# Side-chain substitutions in a minibinder against a DUF2521 protein

The target is a DUF2521 domain-containing protein from Bacillaceae.

Target sequence: MAVITSLAEKRQEKQLRYERKMLRELSLEKLRAKVLEHFVPFYHTYRIFPSVVEEGCIDLAIEAYLLGAHYSRFGYYGEPADSVRRRCVQEEKYLVDTLFDFLCFWGNIDDDLLSQSLYYACEQYIGGWWTEGFERGKKRRRLKLH

Starting minibinder sequence: MPNLEILIYMIRKKVKPENVIRDAGGKIKDDEELERKLEELSKLAEETIEKLEKAKSQEELEKLYKEFMEKYRKIVNS

Modelled complex:
């Protein structure tokens, strides 16, 4: 058992507990369904859509979900979702760019139009998970009143 | 080059507690089991990253990443 000896260590433990609670209600079935929904149009670009690629999409979905959940504290205090999303635009863009580059690594994308379409799919996928985390986090904070 | 850096980033994300807990599907029984798996996965990640940094082709990078994922799953599900 680790002894918590600093304020920074206590804040990190609280954040980890919050993230675990947020993740408990996130089903693997829904995670896989969203991969299919956004990326099935690109399956022909891969010889087989490997499980390693699906898992990468899921890992980045979880990051986006937790990012939205983290920022939900502003939505609880009344700030509109669009305004809150502007506060983390660089963090969200990093996730989009990382997912895009990962998919290009496995897919050998050489066509500019296909590349633009894939980037848009990445934006929609990441943005959707951010919103889900934001709304679920806002609901959870409301239920914990005070 | 993003290829090496992307794979390293994804590997480091994969071994974080939140992903390991999710991938285990509720099968991790207590904190001691989780800590043992996280330590073993951390060692696997660093070993894989060292090999990735020495890789000389995209095919070698793909092979190493796939091997990481296979070993990752064995540890998570053990």
């Amino acid at each position: 058992m680790a002894v918590i000896t600093s304020l920074a260590e206590k804040r990190q433990e609280k954040q980890l507990r919050y993230e675990r609670k947020m993740l408990r209600e996130l089903s693997l079935e829904k995670l896989r369904a969203k991969v299919l929904e956004h990326f099935v149009p690109f399956y022909h670009t891969y010889r087989i859509f490997p499980s390693v690629v699906e898992e990468g999409c899921i890992d980045l979905a979880i990051e986006a979900y937790l990012l939205g959940a983290h920022y939900s504290r502003f939505g609880y205090y009344g700030e509109p979702a669009d305004s809150v999303r502007r506060r983390c635009v660089q963090e969200e863009k990093y996730l989009v760019d990382t997912l895009f580059d990962f998919l290009c690594f496995w897919g050998n994308i050489d066509d500019d139009l296909l590349s633009q379409s894939l980037y848009y799919a990445c934006e929609q996928y990441i943005g959707g998970w951010w919103t889900e985390g934001f709304e679920r986090g806002k609901k959870r904070r409301r239920l914990k009143l005070h | 080059m993003p290829n090496l850096e992307i794979l390293i980033y994804m590997i480091r994300k994969k071994v974080k507690p939140e992903n390991v807990i999710r991938d285990a599907g509720g099968k991790i029984k207590d904190d001691e089991e989780l800590e043992r798996k996280l330590e073993e996965l951390s060692k696997l990640a660093e070993e894989t990253i060292e090999k990735l940094e020495k890789a000389k082709s995209q095919e070698e990078l793909e092979k190493l990443y796939k091997e990481f994922m296979e070993k990752y799953r064995k540890i998570v599900n053990s």

All structures and effects on binding described here are computed predictions, not measurements.

## The target's acidic helix and aromatic patch

Given Lys14Leu/Gln58Leu in the binder, binding is expected to be far weaker than that of the starting design. Lys14, on helix 1, forms salt bridges with the target's Glu55 and Asp59, whereas leucine only grazes Asp59. On helix 4, Leu58 still rests against target Phe105 but cannot make glutamine's hydrogen bond to its backbone. The binder's Met10 also loses some packing. Its Lys13 and Asn19 take up contacts with Asp59, apparently without making good these losses.

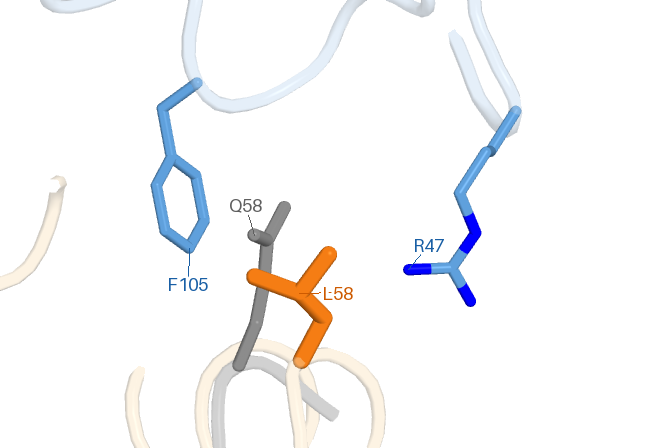
Gln58Leu beside target Arg47 and Phe105, with the old side chain in gray, the new one in orange and target residues in blue. Only one of the repeated predictions is pictured each time, with dashes for its possible hydrogen bonds; the text follows the consensus of the predictions, so the two can differ.

If Glu18Ala/Tyr65Gln is made instead, predicted binding falls sharply. The variant has no reliable docked position, so only the old contacts can be read. Glu18, on helix 2, lies near the like charges of target Glu19 and Glu63, while Tyr65, on helix 4, nestles against target Val52, Phe102 and Trp106. Removing a ring from this hydrophobic patch is the likelier cause.

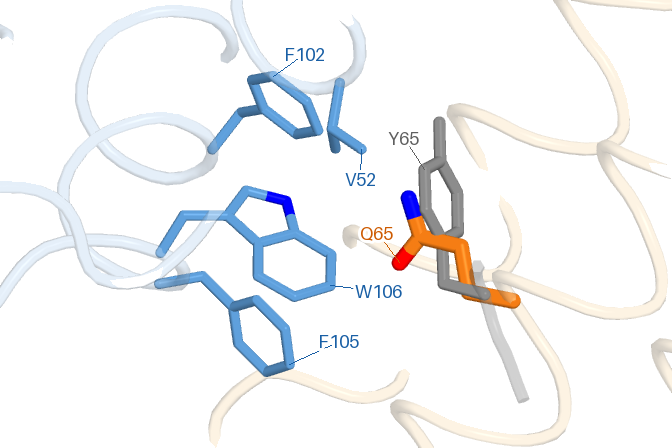
Tyr65Gln with target Val52, Phe102, Phe105 and Trp106.

The next step, Ile6Asp/Met69His, makes the design a much poorer binder in prediction, and its placement is again uncertain. Ile6, on helix 1, lies against target Asp101 and Phe102, while Met69, on helix 4, only brushes target Val52 and Glu55. Aspartate would plausibly both remove hydrophobic contact and repel Asp101, although the histidine may contribute.

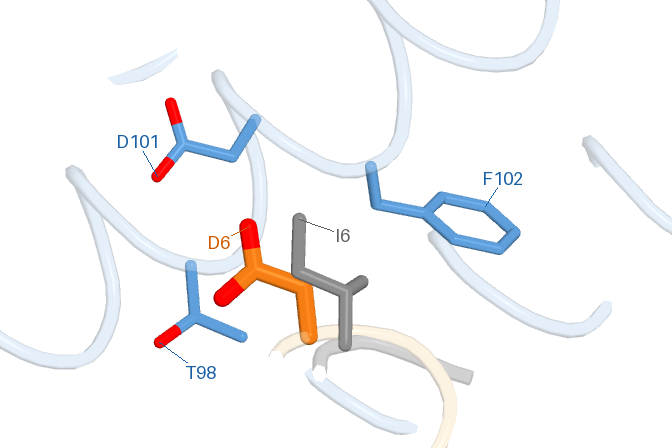
Ile6Asp with target Thr98, Asp101 and Phe102.

Compared with the best design so far, still the starting one, Ile6Glu/Arg73Val is predicted to bind far worse. No dependable complex emerges. An acid again replaces the isoleucine beside target Asp101, and valine cannot form the salt bridge from Arg73, on helix 4, to target Glu55. Both substitutions make the binder more negative, which probably suits this acidic surface poorly.

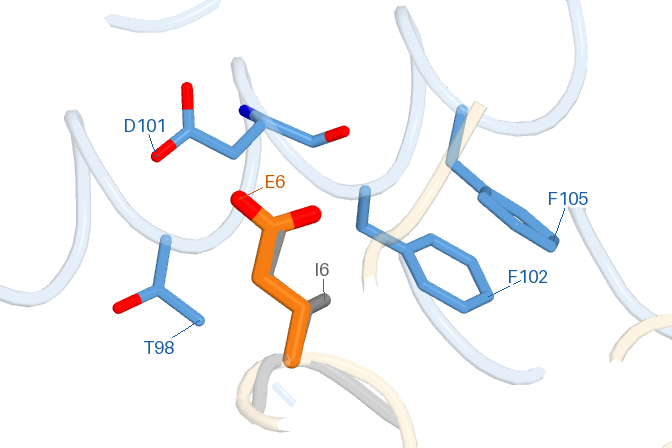
Ile6Glu, laid onto the earlier design's pose, with target Thr98, Asp101, Phe102 and Phe105.

With Tyr65Phe/Lys66Tyr, the modelled binder appears to hold the target much less tightly. Both original residues lie against target Trp106. Phenylalanine keeps the ring at position 65 but lacks its hydroxyl, and tyrosine replaces a flexible, positive side chain with a bulky, neutral one. Since the variant cannot be placed with confidence, its contacts cannot say which matters.

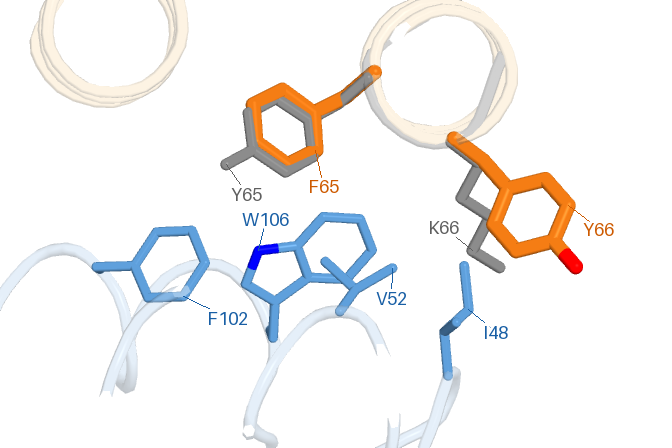
Tyr65Phe/Lys66Tyr with target Ile48, Val52, Phe102 and Trp106.

## Around the target's Phe105 and along binder helix 1

The predicted outcome of Pro2Lys/Glu62Lys is an improvement, and both substitutions are carried forward. On helix 4, Lys62 keeps glutamate's packing against target Phe105 and Trp106 and adds hydrogen bonds to their backbone and to target Asn108, while the binder's Gln58 gives up its bond to Phe105. A target helix ends here, and the exposed carbonyls at a helix's C-terminal end generally suit a positive donor. Lys2 has no stable target contact at this stage, so Lys62 is the more evident explanation, though it is not tested alone.

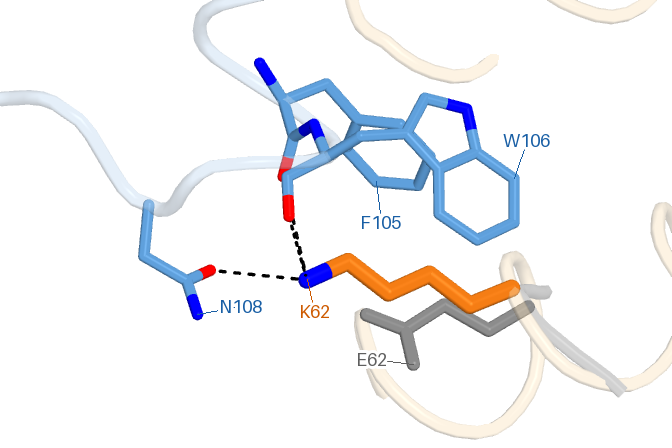
Glu62Lys with target Phe105, Trp106 and Asn108.

Given Asn3Gly/Met10Ile on this new background, binding is expected to diminish. Both sites are on helix 1. Glycine all but loses asparagine's contact with target Phe105. Met10 spans target Gly56, Leu60 and Phe102, whereas the shorter, branched isoleucine reaches only Phe102. The binder's Lys62 also loses its bond to the Phe105 backbone. Gains elsewhere, including a hydrogen bond from binder Tyr9 to target Tyr94, seem not to compensate.

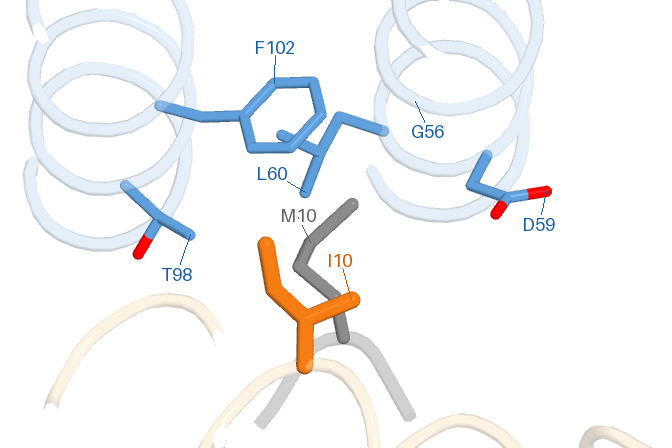
Met10Ile with target Gly56, Asp59, Leu60, Thr98 and Phe102.

If Lys13His/Lys14Ala is introduced further along helix 1, computed binding drops steeply. His13 still lies against target Glu63, but a hydrogen bond replaces the salt bridge. Ala14 scarcely reaches target Asp59, with which the lysine pairs. Target Phe105 also loses its contact with binder Leu61 and its backbone bond to Lys62. As in the first step, the result suggests that these target acids need positive partners.

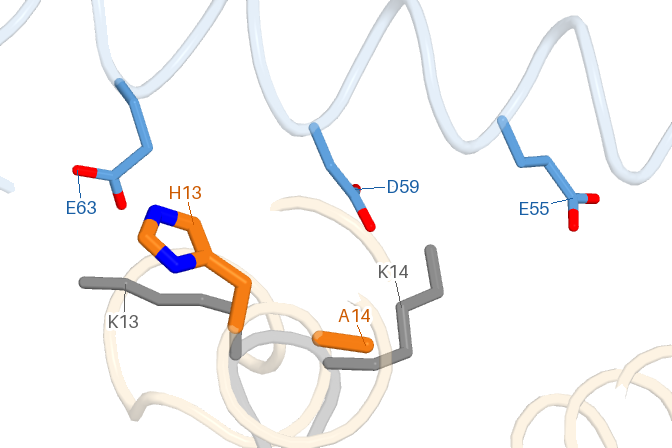
Lys13His/Lys14Ala with target Glu55, Asp59 and Glu63.

Ile21Trp/Gln58Ile leaves predicted binding about the same and is not retained. On helix 2, Ile21 only skims target Arg20, and the much larger tryptophan merely skims Arg20 and Arg24. Ile58 preserves the packing against target Phe105. Because Gln58 no longer makes its hydrogen bond in this background, a nonpolar replacement may have little to lose.

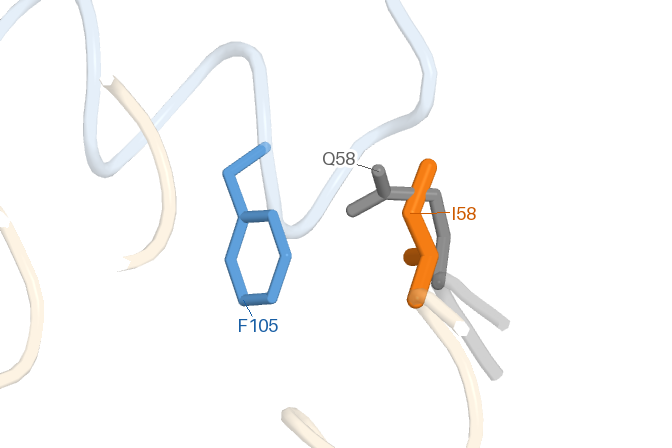
Gln58Ile with target Phe105.

Against the best design so far, Met1Asn/Ile6Val is predicted to bind better, and both substitutions are kept. Neither residue at the binder's N-terminus engages the target consistently. Val6 stays against target Phe102 but no longer presses on Asp101. A smaller hydrophobic residue may fit more comfortably beside that carboxylate, without the charge of the acids tried earlier, but the contacts do not clearly explain the gain.

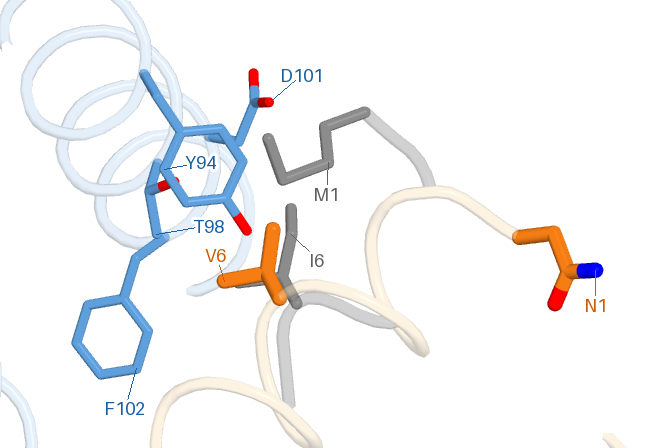
Met1Asn/Ile6Val with target Tyr94, Thr98, Asp101 and Phe102.

With Leu7Arg/Asn19Ser, the updated design appears in prediction to bind far less tightly. On helix 1, Arg7 lies against target Phe102 and Phe105 just as leucine does, but the binder's Lys62 loses its bond to the Phe105 backbone. Ser19, on helix 2, gives up only a glancing contact with target Ile62. The probable cost is the burial of a charge among aromatic rings: a contact can persist while its chemistry becomes unfavorable.

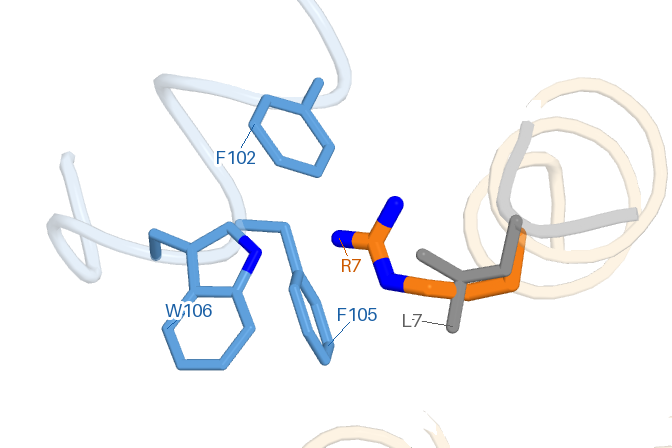
Leu7Arg with target Phe102, Phe105 and Trp106.

## Binder helix 2 and the polar contacts

The computed outcome of Asn19Thr/Ile21Leu is essentially no change, and the pair is not adopted. Thr19 loses the faint contact with target Ile62, and Leu21 draws back from target Arg20, against which Ile21 now rests. These helix 2 positions seem to contribute little, which also points toward Arg7 as the main liability in the preceding step.

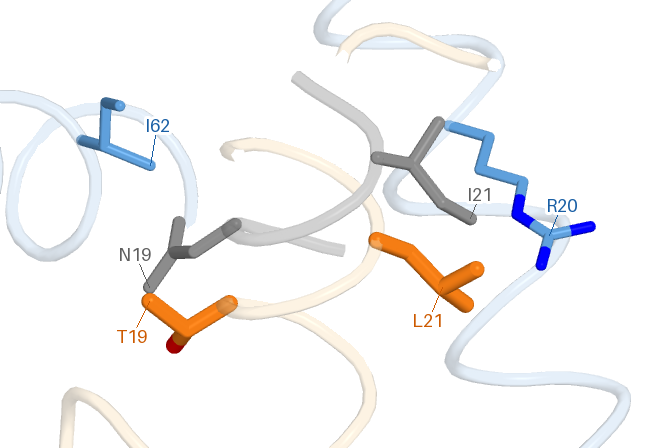
Asn19Thr/Ile21Leu with target Arg20 and Ile62.

Given Lys62Leu/Arg73Asn, binding is expected to be greatly diminished. Leu62 retains the packing against target Phe105 and Trp106 but loses the hydrogen bonds to the Phe105 backbone and Asn108. Arg73 by now has a hydrogen bond to target Ser51 as well as its salt bridge with Glu55, and the shorter asparagine keeps neither. Packing alone thus seems insufficient on helix 4, although the two losses cannot be separated.

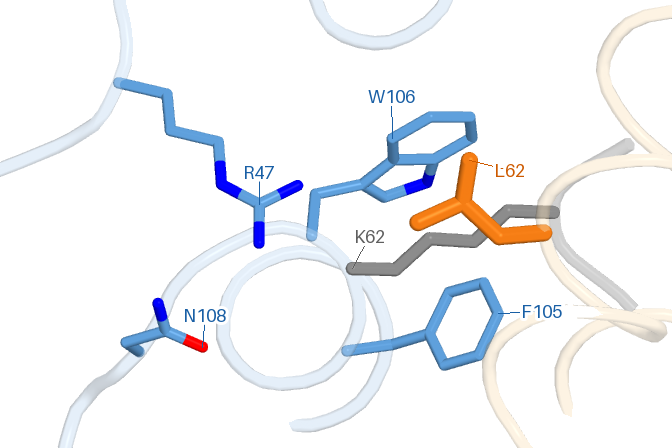
Lys62Leu with target Arg47, Phe105, Trp106 and Asn108.

If Lys14Ile/Glu18Gln is made, predicted binding goes down. Ile14 still touches target Asp59, but the salt bridges with Glu55 and Asp59 disappear. Gln18 removes a like charge near target Glu19 and makes only light contact with it and Leu16. That relief, or the retained packing, may explain why the loss is milder than in the other steps that replace Lys14.

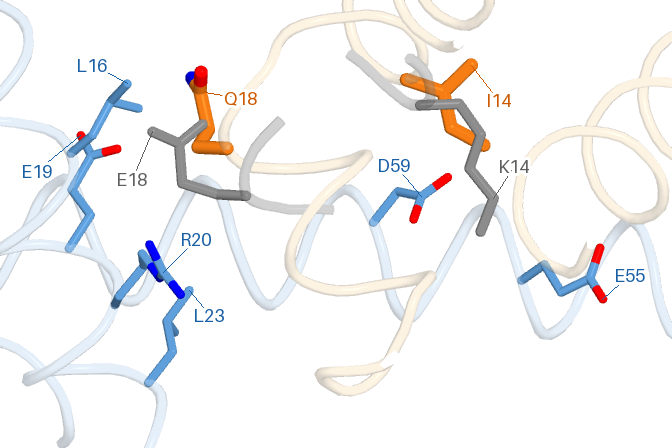
Lys14Ile/Glu18Gln with target residues including Leu16, Glu19, Glu55 and Asp59.

## The hydrophobic surface around the target's Phe102

Met10Ile/Leu61Ala makes the design bind far worse in prediction. Ile10 again keeps target Phe102 while losing Gly56 and Leu60, and on helix 4 alanine hardly reaches target Phe105, which Leu61 covers. The loss is larger than with Asn3Gly/Met10Ile, suggesting that Leu61 matters in its own right, although the two backgrounds differ.

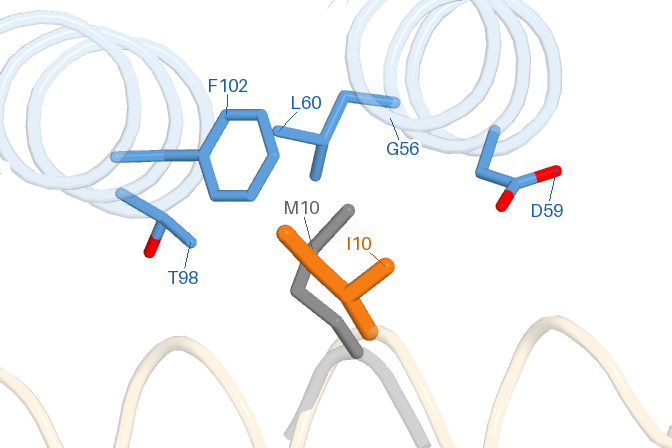
Met10Ile among target Gly56, Asp59, Leu60, Thr98 and Phe102.

Relative to the best design so far, Tyr9Ser/Tyr65Phe is predicted to bind worse. On helix 1, Ser9 exchanges the ring's packing against target Tyr94 and Thr98 for a hydrogen bond to Tyr94. Phe65 keeps target Val52 and Phe102 but loses Trp106. The binder also shifts: its Met10 leaves target Leu60, and the backbone bond of its Lys62 moves from target Phe105 to Trp106. Both steps containing Tyr65Phe fare poorly, but neither isolates the role of the hydroxyl.

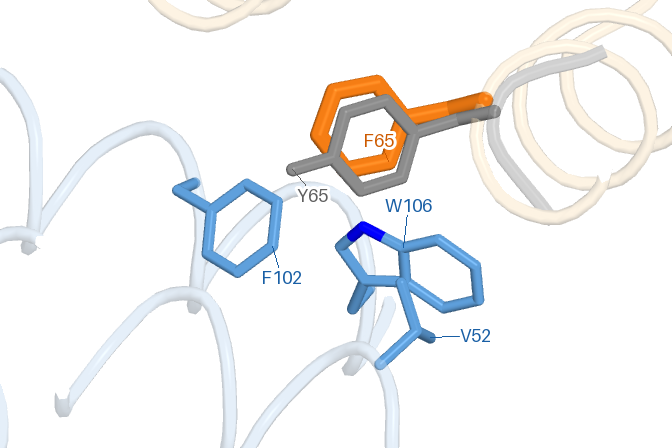
Tyr65Phe with target Val52, Phe102 and Trp106.

## The interface as a whole

The best design overall carries Met1Asn/Pro2Lys/Ile6Val/Glu62Lys. It is predicted to bind far better than the starting design, with a confidently modelled interface in which its Lys2 now forms a salt bridge with target Asp101.

Final sequence: NKNLEVLIYMIRKKVKPENVIRDAGGKIKDDEELERKLEELSKLAEETIEKLEKAKSQEELKKLYKEFMEKYRKIVNS

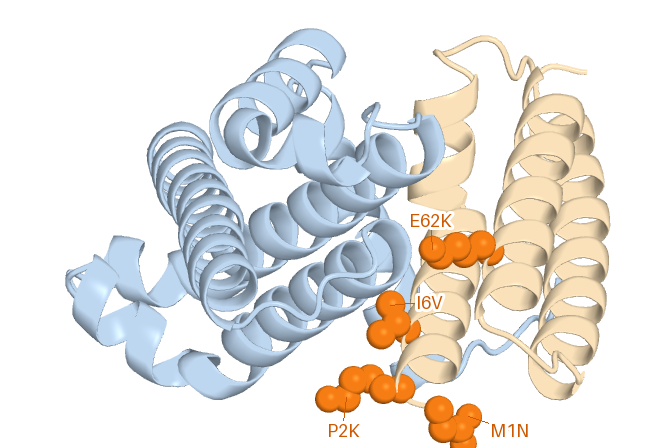
The whole final complex, with the target in pale blue, the binder in pale orange and the side chains that differ from the start as orange spheres.

The predictions favor a binder with a hydrophobic center bordered by positive charge, though every preference is inferred from paired substitutions. At the center, the binder's Val6, Leu7, Leu61 and Tyr65 cover the target's Phe102, Phe105 and Trp106. Binder position 6 suits a small nonpolar residue, position 10 a long, flexible methionine that reaches target Gly56 and Leu60, and position 9 a ring against target Tyr94 and Thr98.

At the border, the favored design pairs its Lys13, Lys14 and Arg73 with the target's Glu63, Asp59 and Glu55, and places its Lys2 beside target Asp101. Position 62 suits a lysine, which both packs and donates hydrogen bonds at the end of the target helix. Binder positions 19, 21 and, once Lys62 is present, 58 appear more permissive. The predictions argue against an acid at position 6, a charge at position 7, shorter side chains at positions 9, 10 and 61, replacement of Tyr65, and removal of the positive residues that face the target's acids and backbone carbonyls.